The antibody Fv studied here covers a mixed surface on a YlxR domain-containing protein: one face of a helix, a neighbouring strand and the loops around them. Hydrophobic patches lie among charged side chains, many of them acidic.

Target sequence: MKQRKVPLRKCVACHEMMPKKQLIRVVKTPEDEVLIDLTGKKSGRGAYLCGKAACFKLAQKSKALDRALKHSVHPDIYEQLSRDFAAVEEEFLAAQGSVQDE

Starting Fv: VH: EVKLVESGGGLVQPGGSLKLSCATSGFTVSKHIMYWVRQNSEKRLEWVAFILGSGGTTFYADIVKGRFTISRDNAKNTLYLQMSRLKSEDTAMYYCTRDKVRINDNGLILFYFGDWGQGTLVTVSA VL: DIQMTQTTSSLSASLGDRVTISCRASQDIFKRLNWYQQKPDGTVKLLIFYASNLESGVPSRFSGSGSGTDYSLTISNLEQEDIATYFCQQNLGSHVTFGGGTKLEIL

Predicted structure:
Amino acid sequence: MKQRKVPLRKCVACHEMMPKKQLIRVVKTPEDEVLIDLTGKKSGRGAYLCGKAACFKLAQKSKALDRALKHSVHPDIYEQLSRDFAAVEEEFLAAQGSVQDE
Amino acid sequence: EVKLVESGGGLVQPGGSLKLSCATSGFTVSKHIMYWVRQNSEKRLEWVAFILGSGGTTFYADIVKGRFTISRDNAKNTLYLQMSRLKSEDTAMYYCTRDKVRINDNGLILFYFGDWGQGTLVTVSA
Amino acid sequence: DIQMTQTTSSLSASLGDRVTISCRASQDIFKRLNWYQQKPDGTVKLLIFYASNLESGVPSRFSGSGSGTDYSLTISNLEQEDIATYFCQQNLGSHVTFGGGTKLEIL
Repeated sequence: MKQRKVPLRKCVACHEMMPKKQLIRVVKTPEDEVLIDLTGKKSGRGAYLCGKAACFKLAQKSKALDRALKHSVHPDIYEQLSRDFAAVEEEFLAAQGSVQDE
Repeated sequence: EVKLVESGGGLVQPGGSLKLSCATSGFTVSKHIMYWVRQNSEKRLEWVAFILGSGGTTFYADIVKGRFTISRDNAKNTLYLQMSRLKSEDTAMYYCTRDKVRINDNGLILFYFGDWGQGTLVTVSA
Repeated sequence: DIQMTQTTSSLSASLGDRVTISCRASQDIFKRLNWYQQKPDGTVKLLIFYASNLESGVPSRFSGSGSGTDYSLTISNLEQEDIATYFCQQNLGSHVTFGGGTKLEIL
């Protein structure tokens, strides 16, 4: 039996719905740590962002993660997360071009 | 195997200029955050600059901003630090370092100074 | 910038001892704290990342702990090869900073 169900999620910054695999998950762990989760499998409350750098910056400015995670996110964490994403952005965009399972 | 080899250090007068090189092998320099870190004669470590893999955006410590330029040559797999208007306070061992991005079983991304070169000594004195 | 303070600059201990090296941040760094070992020959290695995670190939006698502003590195069953200077480092802010280092000598 083949399943082609594609889970959709909303980007908390731009509010577009898109396939979950094309979004970056930011997770609040049970230990209250706010981290990027590239696998989508980390335990905790998650929020999704587009792979666009502009959406991550918009989320930072608008405090979208604070609302979505129901947790105060310190400005320095926003900066650290933005820096982490920028560092892996090229690899993430390349993976979007090959999201299909083979 | 990852290798980072710094060169270009030496003795220079205050106000002078010097360009450091970091020859790398075992990885593609443009796919990593690359750093310069220095250690002074009191053995204190100080981050100097870094350059992002994606887009090549650069960041500098306040004390070197406007005087130092970090850059890379992707074809030569080499990192550079151009130093200008050198001061006695810039005397240090300069290390080239590479990020290590750790994605553990939970998918977290962590950055730290994962690999270090042997250093090249810069001495600024009259 | 975030200041990292290692108030103990030098420690002496005996083989087989347990030692703890402290590091304090000027603000909460949310466990964005790494530990490095610098051997006498100048070689620097990462030991611990994210406050408590052991880097691959580092002996299990090394451990890290802490949260908020207070962090520590513990070395149990000291061995001769542990003679080194140990540095903490925060990577929360865009201006990365190090502690002043703690030199460990074995009697």

All structures and effects on binding come from computation, and none has been measured. Numbering runs sequentially along each chain, without an antibody scheme. Binder residues are marked heavy-chain or light-chain, and unmarked residues are the target's.

At the start, the heavy chain touches the helix from Arg83 to Val88 and reaches Leu35, Ile36 and Leu38. The light chain meets Glu33 to Leu35 and the stretch from His74 to Arg83. Each variant is built on and compared with the template, the best design so far.

## Variant 1: CDR-H1 and CDR-L2

For heavy-chain S30K with light-chain Y50M, the model expects binding to hold. Heavy-chain Ser30 has no steady contact, and lysine only grazes Glu90. Light-chain Tyr50 hydrogen-bonds to Glu33 and packs against Leu35; methionine keeps only the packing, while the light-chain Asn91 backbone gains a hydrogen bond to Gln80. The tyrosine's bond is either dispensable or compensated. The template stays.

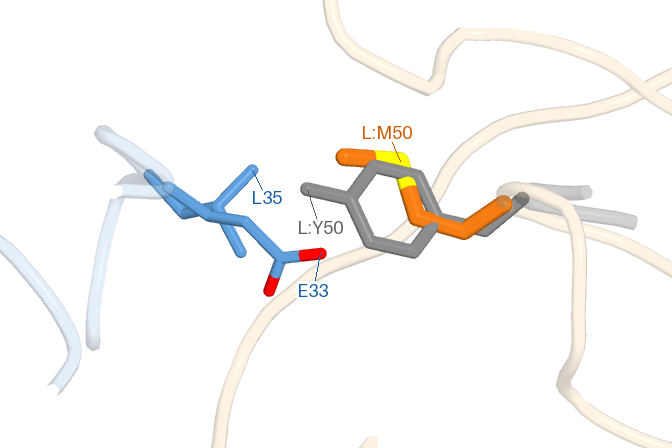
Light-chain Y50M beside Glu33 and Leu35, with the old side chain gray, the new one orange and target residues blue. Dashes in these pictures mark polar contacts in a single prediction; the text follows the consensus of the predictions, so the two can differ.

## Variant 2: CDR-H3 and CDR-L1

Against the template, heavy-chain I109R with light-chain R32W is predicted to make a far poorer binder. Heavy-chain Ile109 sits against Ile36, Leu38 and Val88, and light-chain Arg32 hydrogen-bonds to Gln80 and the Val34 backbone. The variant cannot be placed reliably. Putting a charge in a hydrophobic patch and removing the arginine's hydrogen bonds could each be responsible. Neither substitution is kept.

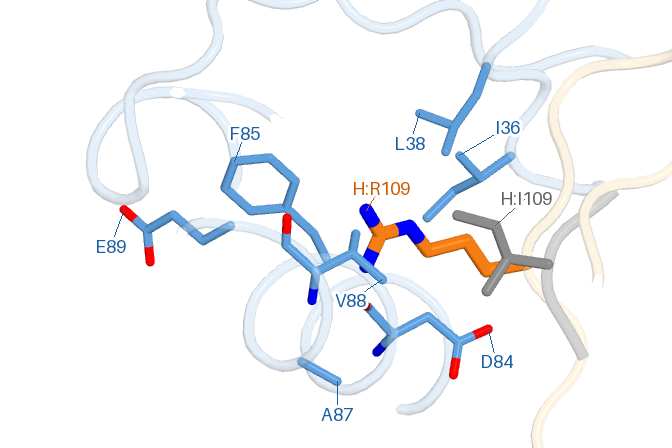
Heavy-chain I109R near Ile36, Leu38 and Val88, with the variant laid onto the template's pose.

## Variant 3: CDR-H3

If the binder undergoes heavy-chain I109L alone, its complex should form about as readily, by the model's estimate. Leucine retains the isoleucine's contacts with Ile36 and Val88 but loses Leu38. The patch seems to accept a differently branched aliphatic side chain, without rewarding it. Isoleucine stays.

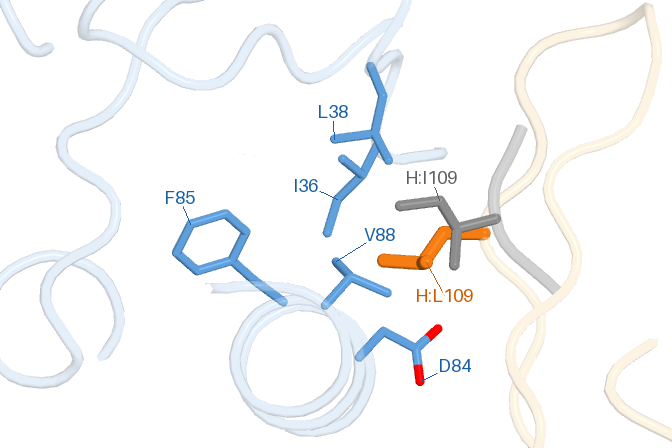
Heavy-chain I109L among Ile36, Leu38 and Val88.

## Variant 4: CDR-H3 and CDR-L3

After heavy-chain L108V and light-chain G93D, the predicted affinity is far lower. In the template, heavy-chain Leu108 rests on Leu35, and the light-chain Gly93 backbone hydrogen-bonds to Arg83. No dependable pose emerges for the variant. Valine may be too short, or aspartate may be repelled by nearby Asp76. Both are discarded.

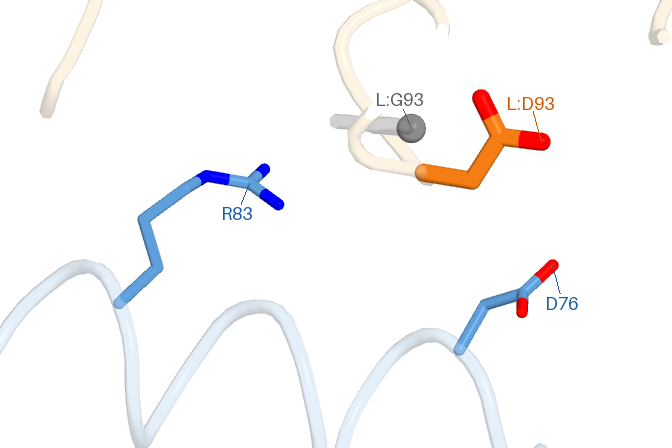
Light-chain G93D with Asp76 and Arg83.

## Variant 5: CDR-H2 and CDR-L1

Introducing heavy-chain F50E and light-chain R32K is expected to lower binding sharply. Heavy-chain Phe50 lies against Arg83. Glutamate could in principle pair with that arginine, but it gives up the ring's broad surface. Lysine keeps the charge of light-chain Arg32 but may not reproduce its bonds to Val34 and Gln80. With no trustworthy pose, the cause remains open, and the template stands.

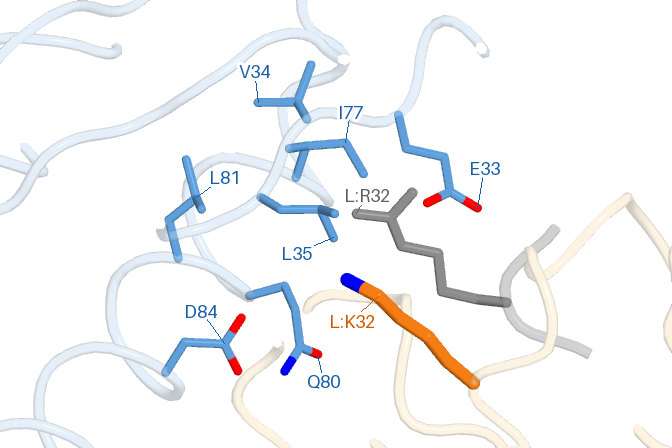
Light-chain R32K near Glu33, Val34 and Gln80.

## Variant 6: CDR-L1 and CDR-L3

With light-chain Q27D and L92D, modelled binding worsens greatly. Light-chain Gln27 only brushes His74 and Asp76, whereas light-chain Leu92 packs against Asp76 and Ile77. The variant's placement is uncertain, but both substitutions would bring negative charge toward Asp76, making repulsion plausible. Neither is retained.

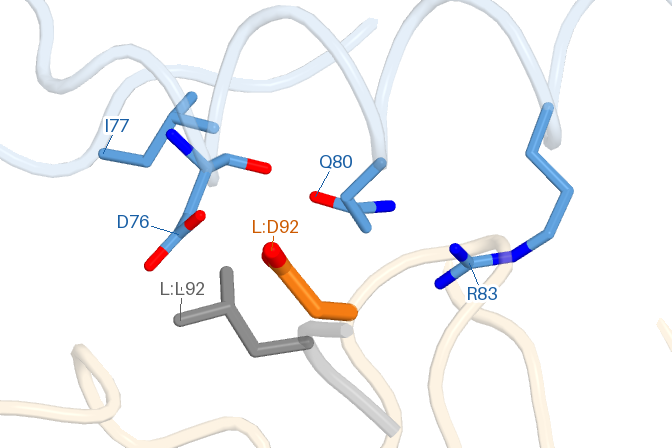
Light-chain L92D near Asp76 and Ile77, with the variant laid onto the template's pose.

## Variant 7: CDR-L3

For light-chain L92E, the model expects binding to fall steeply. Again there is no reliable pose, and here a single substitution is enough. A carboxylate probably suits neither of the leucine's partners, acidic Asp76 and hydrophobic Ile77. This suggests that light-chain L92D contributed to the previous result. Leucine remains.

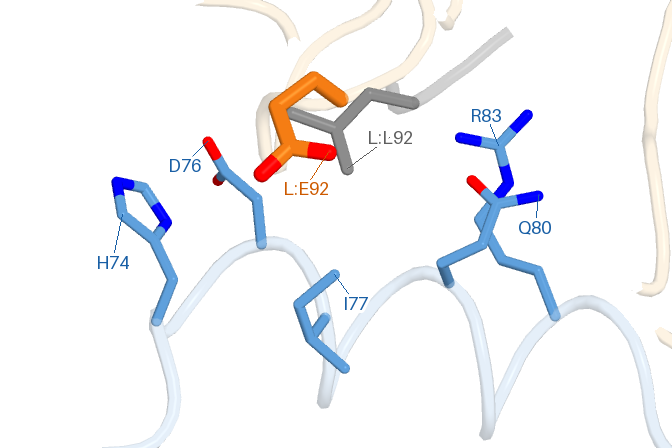
Light-chain L92E beside Asp76 and Ile77.

## Variant 8: CDR-L1 and CDR-L3

Light-chain F30W with L92F is predicted to leave the Fv a poorer binder than the template. Light-chain Phe30 lies on His74 and Ile77, and light-chain Leu92 also touches Ile77. Enlarging both may crowd their shared surface, although the pose is too doubtful to show this or implicate either alone. The pair is set aside.

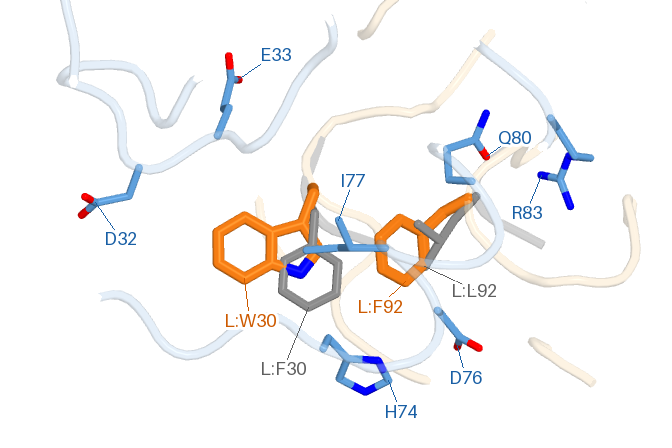
Light-chain F30W and L92F around His74, Asp76 and Ile77.

## Variant 9: CDR-H3 and CDR-L1

With heavy-chain G107D and light-chain F30L, the complex is computed to form much less readily. Heavy-chain Gly107 skims Ile36 and Thr39, where aspartate may lack room or strain the loop. Leucine removes the light-chain ring that covers His74 and Ile77. The model finds no convincing placement, so either could be at fault. The template is unchanged.

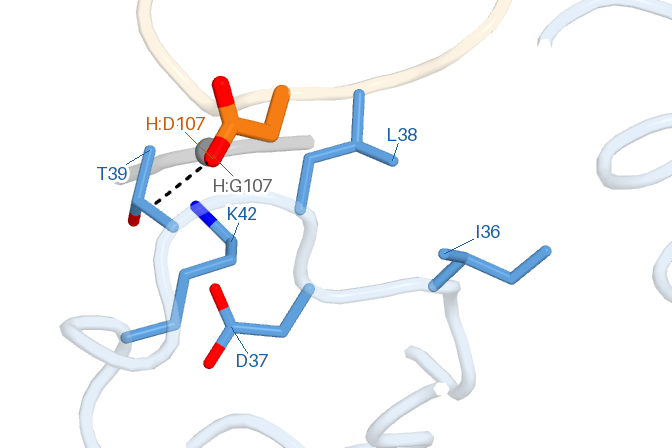
Heavy-chain G107D near Ile36, Asp37 and Thr39.

## Variant 10: CDR-L3

After light-chain G93S, the predicted affinity is higher. The glycine's backbone bond to Arg83 disappears, and serine only lightly touches Asp76, Gln80 and Arg83. The pose shifts, however: heavy-chain Phe59 now meets Glu79, and heavy-chain Ile103 settles against Leu38 and Val88. Light-chain Phe30 leaves His74, light-chain Leu92 leaves Asp76, and light-chain Asn91 loses its backbone bond to Arg83.

The serine's own contacts do not explain the gain, which probably comes from this repositioning. The variant becomes the template.

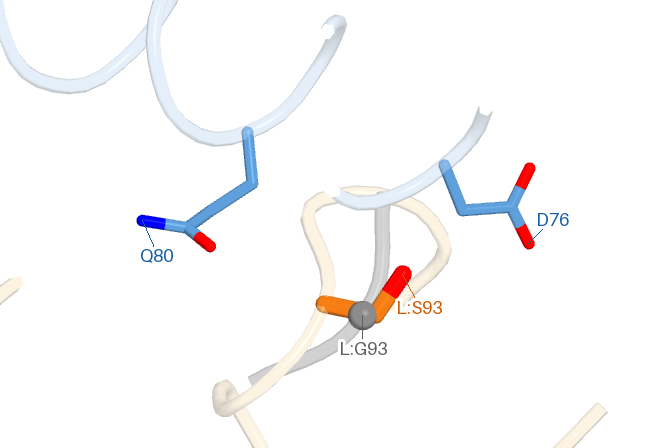
Light-chain G93S near Asp76 and Gln80, with the old binder laid onto the new pose.

## Variant 11: CDR-H1 and CDR-H3

Introducing heavy-chain I33F and F111H is expected to raise binding. In the current pose, heavy-chain Ile33 touches Arg83; phenylalanine extends that coverage to Ala86 and Ala87, whose small side chains leave room for a ring. Heavy-chain Phe111 packs against Arg83 and Ala87, while histidine offers a polar ring that hydrogen-bonds to Asp84. The light-chain Ser94 backbone also gains a bond to Gln80. Either substitution could drive the improvement, and both enter the template.

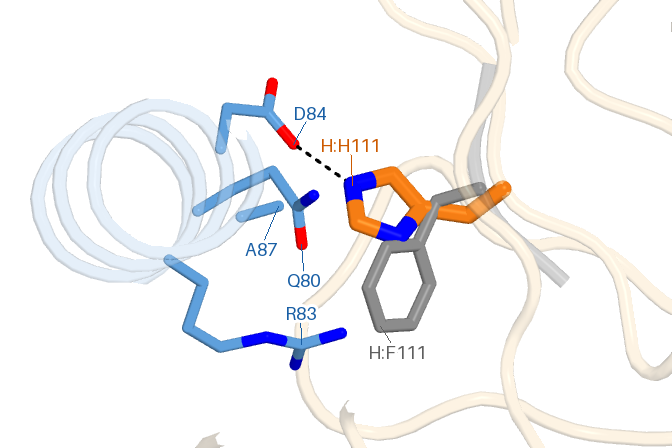
Heavy-chain F111H with Arg83, Asp84 and Ala87.

## Variant 12: CDR-H2 and CDR-L3

With heavy-chain G53R and light-chain H95Q, modelled binding improves. Heavy-chain Gly53 has no lasting contact, but arginine reaches the backbone of Ala86 and Ala87, where carbonyl oxygens suit its hydrogen-bond donors. Light-chain His95 grazes Glu79, whereas glutamine packs against Asp76.

Nearby, heavy-chain Leu52 gains contact with Ala86 and light-chain Ser94 bonds to the Asp76 backbone, though heavy-chain Phe33 and light-chain Ser94 lose their packing on Arg83. The substitutions share the credit and are carried forward together.

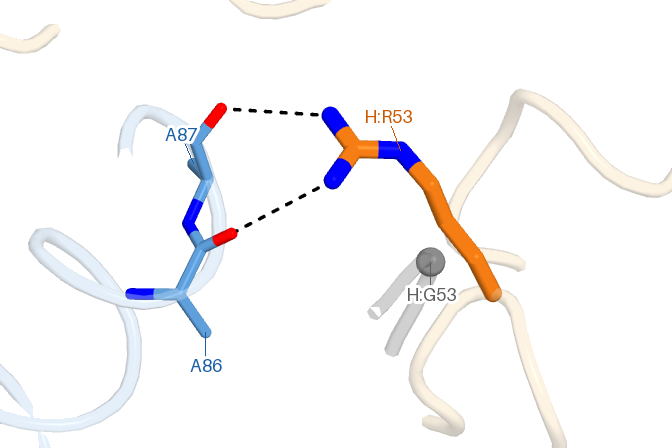
Heavy-chain G53R beside Ala86 and Ala87.

## Variant 13: CDR-H2 and CDR-H3

For heavy-chain R53S with I103M, the model expects binding to drop sharply. Serine hardly reaches Ala86 and Ala87, losing the arginine's hydrogen bonds. Methionine keeps the isoleucine's contact with Leu38 but not Val88. The pose shifts, separating heavy-chain Phe50 from Arg83, heavy-chain Val101 from Ala87 and heavy-chain Asn106 from Lys42.

Light-chain Lys31 gains a salt bridge to Glu33 and light-chain Phe30 returns to His74 and Ile77, but these apparently cannot offset the losses. The template stays.

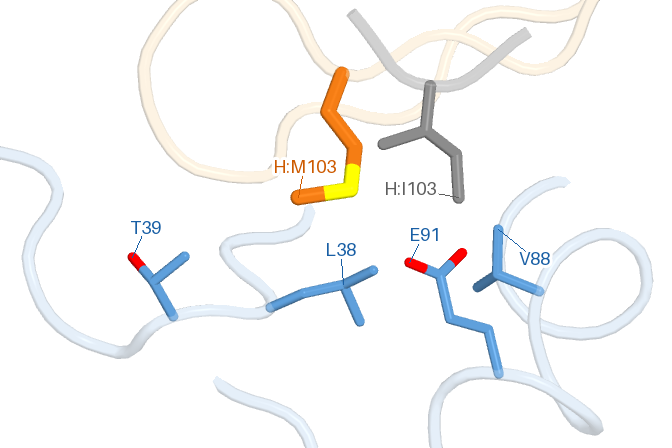
Heavy-chain I103M near Leu38 and Val88.

## Variant 14: CDR-H3 and CDR-L3

Against the template, heavy-chain N106P with light-chain S94D is predicted to give a much weaker binder. The heavy-chain Asn106 backbone hydrogen-bonds to Lys42; proline, which restricts the backbone, makes only glancing contact with Lys42 and Leu35. Light-chain Ser94 bonds to Glu79 and the Asp76 backbone and nestles against Gln80. Aspartate, probably unwelcome among those acids, instead lies against Arg83.

The pose moves, and although the light chain regains some earlier contacts, heavy-chain Phe50 loses Arg83 and heavy-chain Leu52 and Arg53 lose Ala86. Neither substitution is adopted.

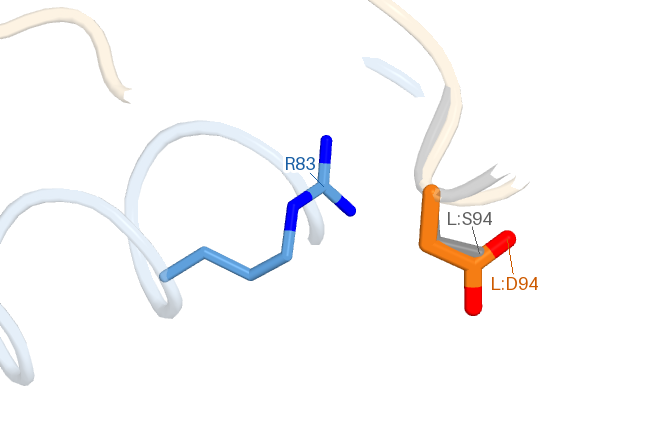
Light-chain S94D near Arg83, with the old binder laid onto the new pose.

## Variant 15: CDR-L3

If the binder undergoes light-chain L92Y, its complex is expected to form about as readily. In this pose, the leucine only brushes Glu33, Ile77 and Gln80, and tyrosine packs against Ile77. Light-chain Ser93 gains a hydrogen bond to Asp76 while light-chain Gln95 loses its contact there, perhaps an even trade. A ring is therefore tolerated here, at least in this template, which stays as it is.

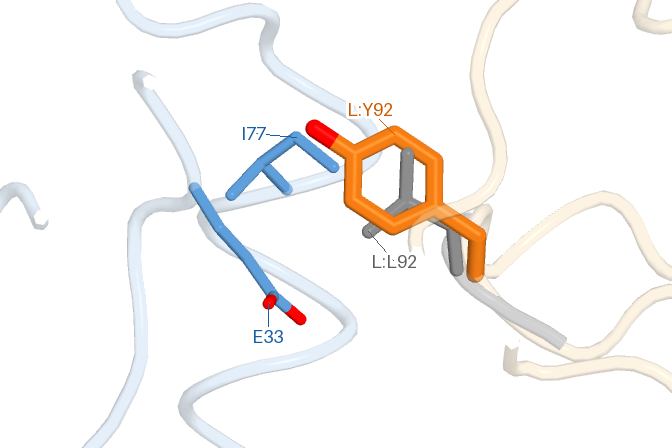
Light-chain L92Y with Glu33 and Ile77.

## The resulting design

The best design is variant 12, carrying heavy-chain I33F, G53R and F111H and light-chain G93S and H95Q. It is predicted to bind far better than the starting Fv, with moderate confidence in the modelled interface.

Final Fv: VH: EVKLVESGGGLVQPGGSLKLSCATSGFTVSKHFMYWVRQNSEKRLEWVAFILRSGGTTFYADIVKGRFTISRDNAKNTLYLQMSRLKSEDTAMYYCTRDKVRINDNGLILHYFGDWGQGTLVTVSA VL: DIQMTQTTSSLSASLGDRVTISCRASQDIFKRLNWYQQKPDGTVKLLIFYASNLESGVPSRFSGSGSGTDYSLTISNLEQEDIATYFCQQNLSSQVTFGGGTKLEIL

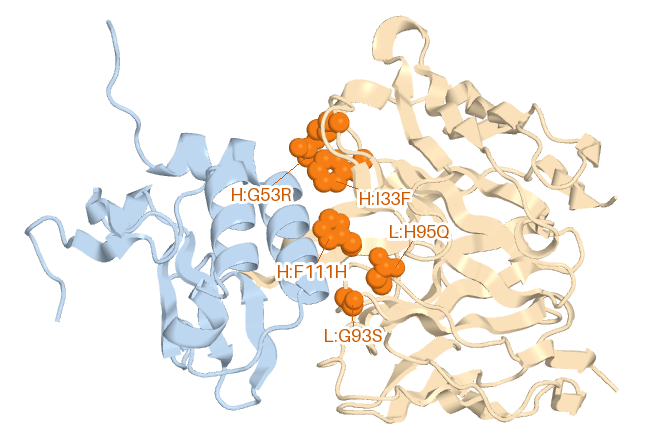
The whole final complex, with the target pale blue, the binder pale orange and side chains that differ from the start as orange spheres.

## What this target wants

The predictions favor aliphatic side chains on the patch formed by Ile36, Leu38 and Val88, supplied by heavy-chain Ile103 and Ile109; leucine also serves at the latter. Along the helix, they favor broad, uncharged surfaces: heavy-chain Tyr35 and Phe50 on Arg83, Phe59 on Glu79, and Phe33, Leu52 and Val101 over Ala86 and Ala87.

Around this packing, the preferred design places hydrogen-bonding groups. Heavy-chain Arg53 reaches the helix backbone, heavy-chain His111 meets Asp84, and the heavy-chain Asn106 backbone holds Lys42. Small, neutral light-chain Ser94 fits beside Asp76 and Glu79, with light-chain Ser93 apparently supporting that pose. Light-chain Arg32 forms a salt bridge with Glu33, next to light-chain Phe30.

The predictions chiefly disfavor added acids at light-chain positions 92 to 94, near the acidic part of the helix, where light-chain Asp1 already lies close to Asp76. That evidence is direct for position 92 and comes from paired substitutions for the others. Paired results also caution against charge at heavy-chain positions 50 and 109, shortening heavy-chain Arg53, and replacing light-chain Phe30 or Arg32.